The target is a CHY-type domain-containing protein from Chloroflexota.

Target sequence: MRATCQYRKRLSRCHRAAIAACVFCGRTFCPEHGLHYDDESDVCLREVCQAKRQDLVAHLAWRQAAIERSNRGFCGIPECDGERWGQCSKCHALFCERHLHDSEEKVRQGFAVFTRPASMCDHCLARNKLWSRR

Starting nanobody, numbered sequentially along the chain: QVQLQESGGGLVQPGGSLRLSCAASGSIDDIINMGWYRQVPGKERELVATINDDGETYFADSARGRFTISRGNAKNTVYLQMNNLKPEDTAVYYCWSMDPYDIPLPTWGQGTQVTVSS

Predicted structure:
């Protein structure tokens, strides 16, 4: 007994056997309605989920470059000559004060969950619009 | 920077029940999806159940009606209640989670063995 593909187009559904669940939305899909990537992530063909996949790939490349710049003494933002001020809690590169903004994060240690002050760079803040879509 | 720890596996007789737990630690604020896959040796991992950030749940057909998935209030813990267990449910059960910032792949736990046998 196997899961069925939950891909929908308008009011119709796919009835094929599902092989995976989308990492972003959780819906199950058959081989025709999603992709398995080399990094072992499974993503359905919904436009928002494919956009999230593309953003994630771009973010990883950006993060690598931003960390390399900040390790060399620069703000992680390309072509910024600003003095490094603090660390983005999401990408972990260092940025000048102009490119780093106050935020909050939840952290779990053992049984405790608590909220602490954090900082986010412009790049990581900009990603929130896409990642809030369903 | 998320780590997953499964618990609750074990040996149970057919018809019995188990409750699996998966706890995420570290930077948990951005976890958007969690769920369970299972794997029988020599076979690929197969879907069991998922729960997303809105609380929507999805199940493999073999789990529907017998299993339920739920999430703790802080979105950092997921539970899999397994009822009316059958020998075919014997597998290593893996928790997974997805977060868009630090770990581009699903994060997998180390797995917990469930054995259903007389």
């Amino acid at each position: 007994m196997r899961a069925t593909c939950q891909y929908r187009k308008r009011l119709s559904r796919c009835h094929r056997a599902a092989i995976a669940a989308c990492v972003f939305c959780g819906r199950t899909f058959c081989p025709e309605h999603g992709l398995h990537y080399d990094d072992e992530s499974d993503v359905c063909l919904r436009e928002v989920c494919q956009a999230k996949r593309q953003d994630l790939v771009a973010h990883l490349a950006w993060r690598q470059a931003a960390i390399e710049r900040s390790n060399r003494g620069f703000c992680g933002i390309p072509e910024c000559d600003g003095e490094r001020w603090g660390q983005c809690s999401k990408c972990h590169a260092l940025f000048c004060e102009r490119h780093l903004h106050d935020s909050e994060e939840k952290v779990r240690q053992g049984f405790a969950v608590f909220t602490r002050p954090a900082s986010m760079c412009d790049h990581c803040l900009a990603r929130n619009k896409l990642w809030s879509r369903r | 920077q998320v780590q997953l720890q499964e618990s609750g596996g074990g040996l149970v007789q057919p018809g019995g029940s188990l409750r699996l737990s998966c706890a995420a630690s570290g930077s948990i604020d951005d976890i958007i999806n969690m769920g369970w896959y299972r794997q029988v040796p020599g076979k690929e991992r197969e879907l069991v159940a998922t729960i997303n950030d809105d609380g929507e749940t999805y199940f493999a057909d073999s789990a529907r009606g017998r299993f339920t998935i739920s999430r703790g209030n802080a979105k950092n813990t997921v539970y899999l209640q397994m009822n009316n267990l059958k020998p075919e449910d014997t597998a290593v059960y893996y928790c997974w989670s997805m977060d868009p910032y630090d770990i581009p792949l699903p994060t997998w736990g180390q797995g917990t063995q469930v054995t259903v046998s007389s």

All structures and effects on binding described here are computed predictions, not laboratory measurements.

Q: Should a mutant carrying D30G and P104Q bind the target worse than the starting nanobody?

A: No, it is predicted to bind about as well. The binder's Asp30, in CDR1, loses its salt bridge to target Lys90, but neighbouring Asp29 takes it over, which may compensate. In CDR3, Gln104 gives up proline's contact with target Leu60. The starting sequence remains the working design.

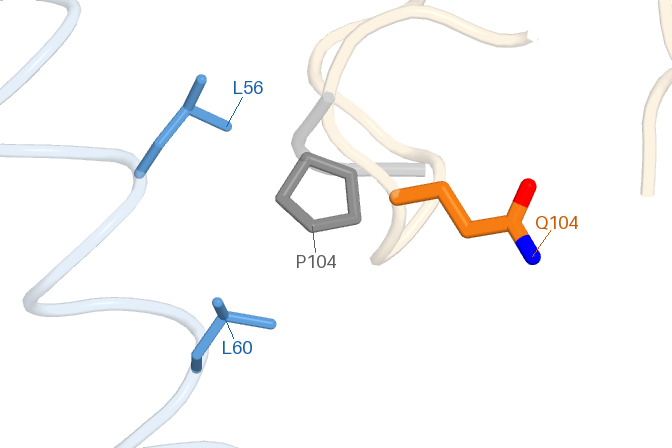
P104Q near target Leu56 and Leu60, with the old side chain gray, the new one orange and target residues blue. In every panel, a dashed line is a polar contact in that particular model; the discussion ignores those that don't recur across predictions.

Q: Should I prioritize N33T with L105F when choosing binders to make?

A: Yes, predicted binding rises sharply, and this becomes the working design. In CDR1, Asn33 hydrogen-bonds to the target backbone at Cys22 and Val23; Thr33 bonds at Val23 and Phe24 instead, still resting against Val23. In CDR3, Phe105 meets target Asp39 as leucine does, while the binder's Thr50 settles against target Gly26. Threonine's short polar side chain may fit this backbone better, but neither substitution can be credited alone.

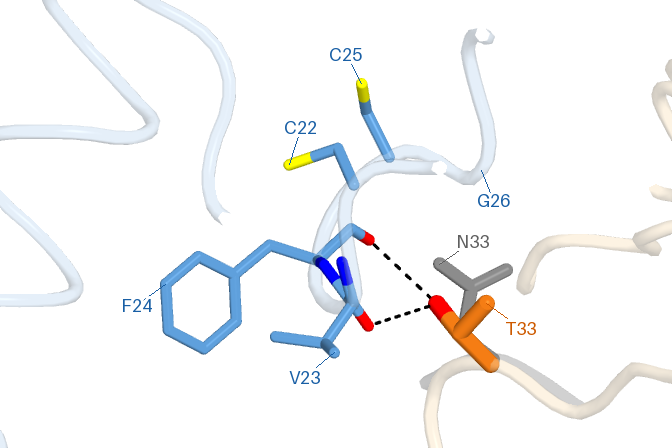
N33T beside the target stretch from Cys22 to Gly26.

Q: Suppose Y58N were present. Would this be a poorer binder?

A: Yes, it is predicted to be poorer. Tyr58, in CDR2, lies against target Gln6, Gly26 and Arg27 and hydrogen-bonds to the arginine. Asparagine trades that for hydrogen bonds to Gln6 and the Gly26 backbone. Even with a new salt bridge from binder Glu56 to target Arg27, the polar gains apparently fall short of replacing the ring here. Tyr58 stays.

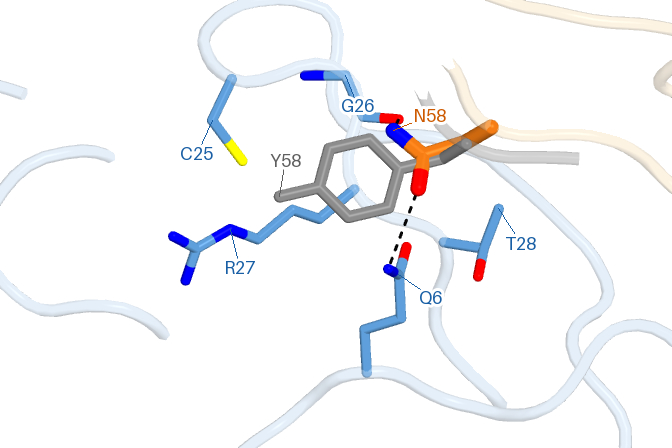
Y58N with target Gln6, Gly26 and Arg27.

Q: How does D30G on its own alter the interaction with the target?

A: The predicted interaction is enhanced, and Gly30 is carried forward. The salt bridge from this position to target Lys90 gives way to a glancing contact, but the binder's Ser27 gains a hydrogen bond to target Glu105, and Asp29 also meets that glutamate. Glycine's flexibility may let CDR1 settle more favorably. The earlier mutant with D30G differs in both background and accompanying substitution, so either could explain its neutral outcome.

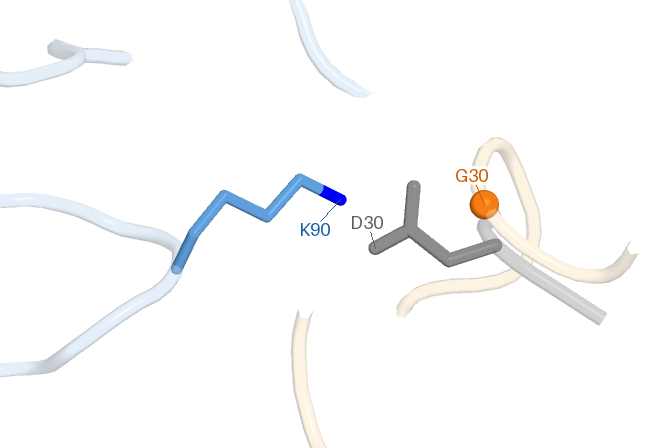
D30G next to target Lys90.

Q: How does P106L compare with the working design?

A: It is expected to bind better, and is kept. Pro106, in CDR3, touches target Ser41, whereas leucine extends to Glu40 as well, and neighbouring Phe105 gains contact with target His59. A longer side chain on a less constrained backbone plausibly helps this end of the loop cover the target.

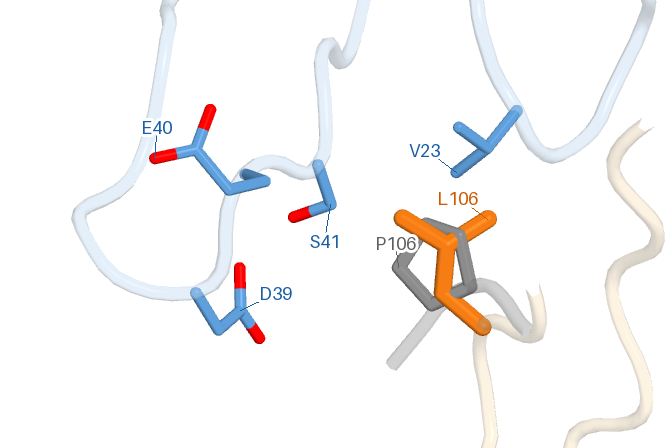
P106L with target Val23, Asp39, Glu40 and Ser41.

Q: Would Y58N be a step backward now that Gly30 and Leu106 are present?

A: No, the prediction is more like standing still. Asn58 again hydrogen-bonds to target Gln6 and the Gly26 backbone and loses Arg27, but this time it stays nestled against Gly26. That may soften the loss of the ring, and it suggests that a substitution's cost depends on its background. The working design retains tyrosine.

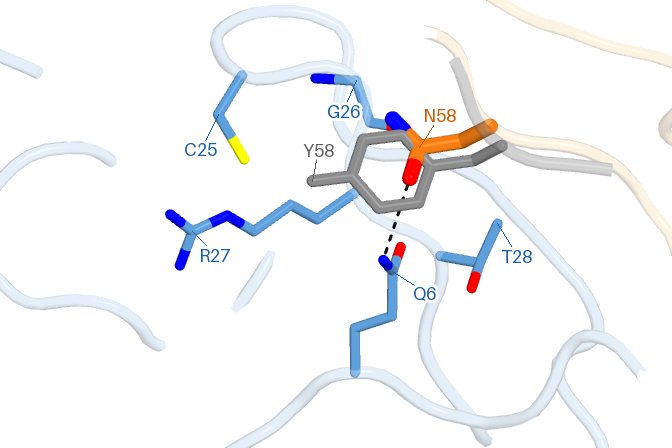
Y58N amid target Gln6, Cys25, Gly26, Arg27 and Thr28.

Q: Should the mutant with Y101F and L106W bind worse than the working design?

A: Yes, it is predicted to bind far worse, and is dropped. Without its hydroxyl, CDR3 residue 101 still touches target Asn128 but loses the hydrogen bond. Trp106 leaves target Glu40 and Ser41 for Val23. CDR1 changes too, with Ser27 releasing target Glu105 and Ile32 leaving target Phe24. Tryptophan may be too bulky for leucine's place, though the two substitutions cannot be disentangled.

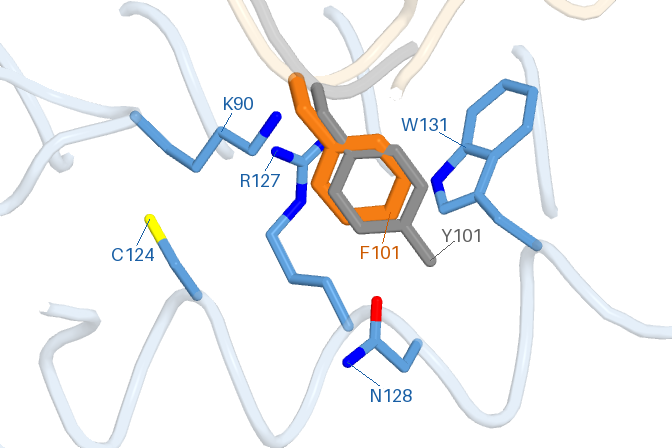
Y101F with target Lys90, Arg127, Asn128 and Trp131.

Q: Does Y101A with I103A deserve priority?

A: No, predicted binding falls, so neither is kept. Ala101 still touches target Lys90 but loses Trp131 and the hydrogen bond to Asn128. Ala103 only grazes target Leu60 and Arg63, the helical surface on which isoleucine rests. Methyl groups are probably too small to fill these CDR3 sites, although each one's share of the loss is unknown.

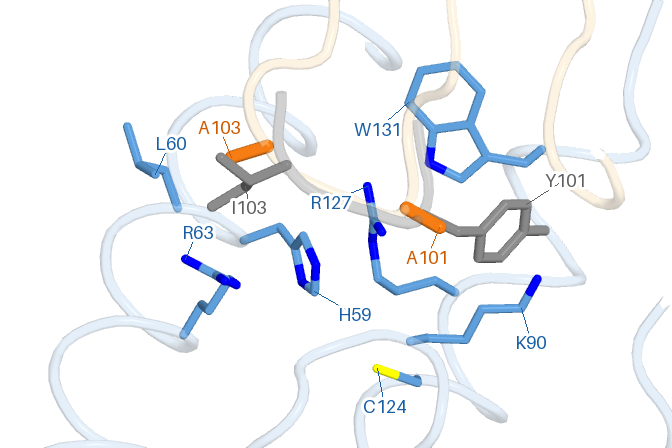
Y101A and I103A with target Leu60, Arg63, Lys90 and Trp131.

Q: Suppose the binder carried D29F. Would it hold the target less well?

A: Yes, the modelled binding is weaker. Asp29, in CDR1, forms a salt bridge with target Lys90 and lies against Glu105 and Lys106. Phenylalanine removes the close approach of like charges at Glu105, but retains only the Lys106 contact. The salt bridge seems to be worth more than the repulsion costs, and aspartate stays.

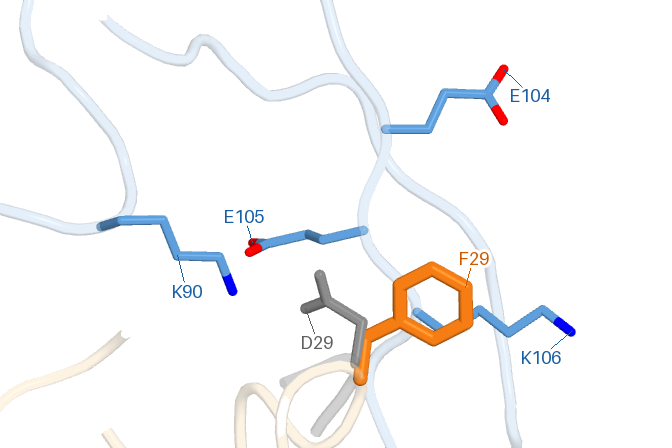
D29F with target Lys90, Glu105 and Lys106.

Q: What does S27T do to the interaction?

A: It leaves the predicted interaction essentially unaltered. Serine's hydrogen bond to target Glu105 becomes a simple packing contact, while binder Asp29 gains a hydrogen bond to the backbone of target Lys106. These small CDR1 changes may cancel. The working design keeps Ser27.

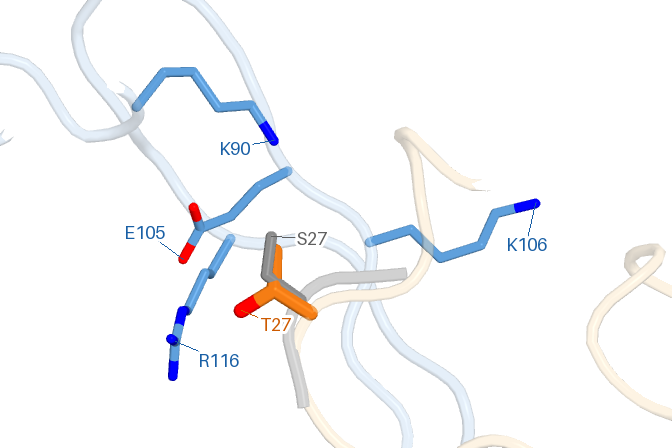
S27T near target Glu105 and Lys106.

Q: How does T33L with Y58R fare against the working design?

A: It is expected to bind much less well, and is set aside. Leu33 still touches target Val23 but has no hydroxyl for the backbone of Val23 and Phe24. Arg58 brings a positive charge close to target Arg27. The binder shifts position, and CDR1 loses its backbone pairing with target Lys106 and Arg108. Lost hydrogen bonds, charge repulsion or both could be responsible.

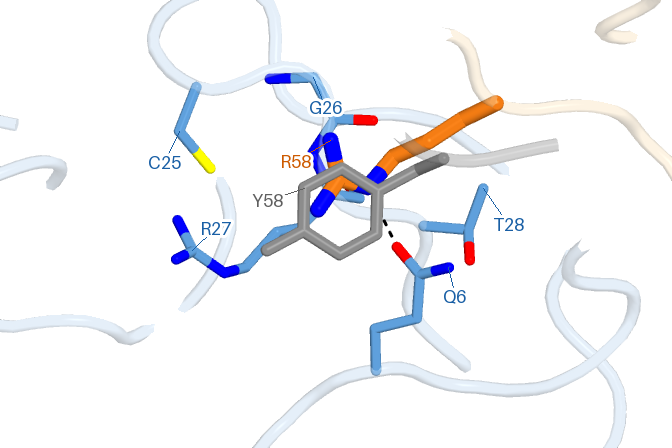
Y58R with target Gln6, Gly26 and Arg27.

Q: Would I28V set this binder back?

A: No, predicted binding stays about level. The shorter valine loses contact with target Arg108 but still lies against Lys106 and pairs with its backbone. That main-chain hydrogen bond may matter more than the side chain's full reach. Ile28 remains in the working design.

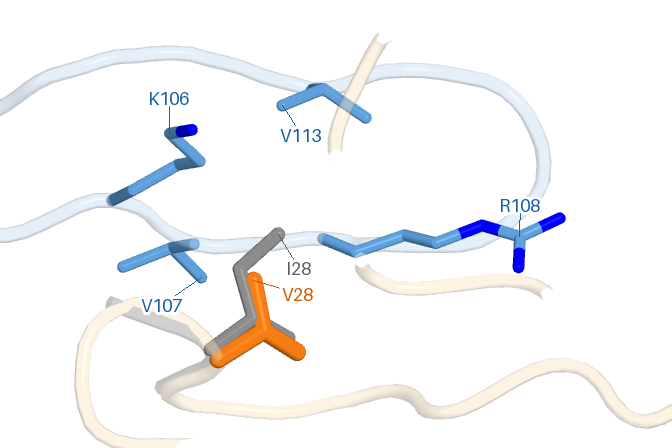
I28V with target Lys106, Val107, Arg108 and Val113.

Q: Should the F105Q mutant bind worse than the working design?

A: Yes, it is predicted to bind worse. Phe105 now sits against Leu56, His59 and Leu60 on a target helix. Glutamine reaches the leucines but loses His59, and its polar amide is probably a poorer partner for this largely hydrophobic patch. Phenylalanine is retained.

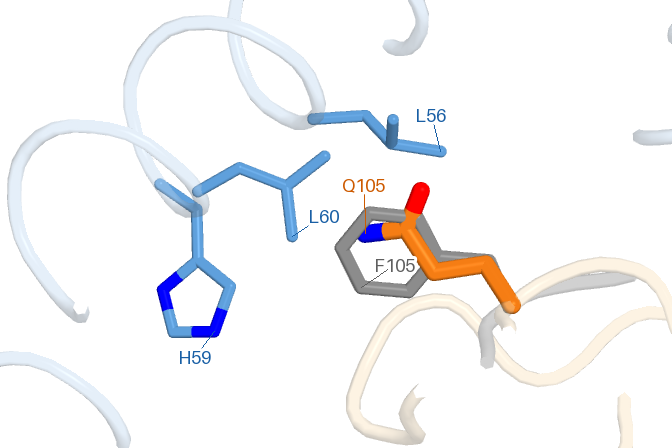
F105Q with target Leu56, His59 and Leu60.

Q: Should I move N52R with L106F up the list of binders to make?

A: No, computed binding falls, and both are discarded. In CDR2, Asn52 hydrogen-bonds to the backbone of target Cys25; arginine loses that bond and approaches the target's positively charged Lys52 and Arg134. Phe106 abandons target Glu40 and Ser41 for Val23, Phe24 and Leu56, recalling tryptophan's move. Either the repulsion or this rearrangement might account for the decline.

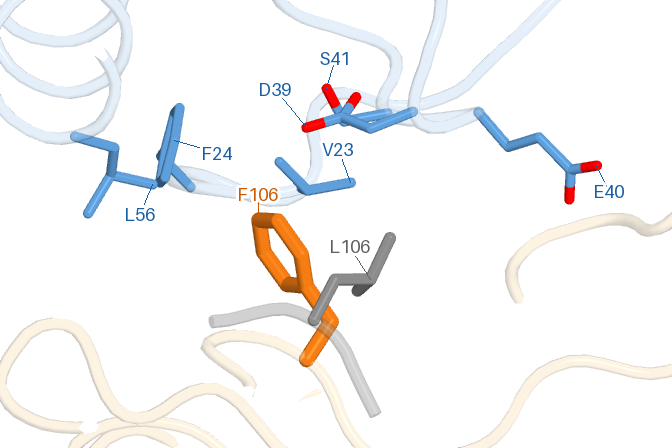
L106F with target Val23, Phe24, Glu40, Ser41 and Leu56.

Q: Suppose I32T and Y101W were both present. Would the binder be poorer?

A: No, it is predicted to be about as good as before. Thr32, in CDR1, loses isoleucine's hold on target Phe24 and Trp131. Trp101 lacks the hydrogen bond to target Asn128 but spreads across Lys90, Met120, Cys124, Arg127, Asn128 and Trp131. Its broader surface may offset the losses, so that hydrogen bond does not appear indispensable. Neither substitution is adopted.

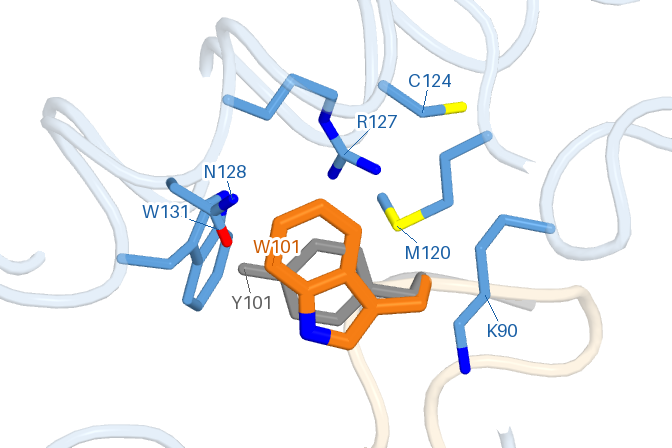
Y101W with target Lys90, Met120, Cys124, Arg127, Asn128 and Trp131.

The best design overall carries D30G, N33T, L105F and P106L. It is predicted to bind far better than the start, with a confidently modelled interface.

Final sequence: QVQLQESGGGLVQPGGSLRLSCAASGSIDGIITMGWYRQVPGKERELVATINDDGETYFADSARGRFTISRGNAKNTVYLQMNNLKPEDTAVYYCWSMDPYDIPFLTWGQGTQVTVSS

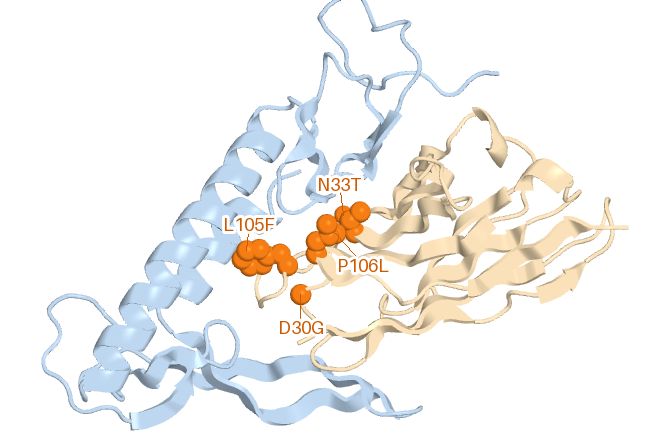
The final complex, with the target pale blue, the binder pale orange and side chains that differ from the start as orange spheres.

For this target, the predictions favor compact polar residues along its backbone from Val23 to Gly26, supplied by binder Thr33, Thr50 and Asn52, with Tyr58 alongside. In CDR1 they favor glycine at 30, aspartate at 29 facing target Lys90, and backbone pairing from positions 26 and 28 to target Arg108 and Lys106.

In CDR3 they favor a large aromatic residue at 101 near target Trp131, hydrophobic side chains at 103 and 105 against the helix bearing target Leu60, and leucine at 106 beside target Glu40 and Ser41.

They argue against phenylalanine at binder position 29 and glutamine at 105. More tentatively, since the evidence comes from paired substitutions, they disfavor leucine at 33, alanines at 101 and 103, aromatic rings at 106, and arginine at 52 or 58, where the target already presents positive charge.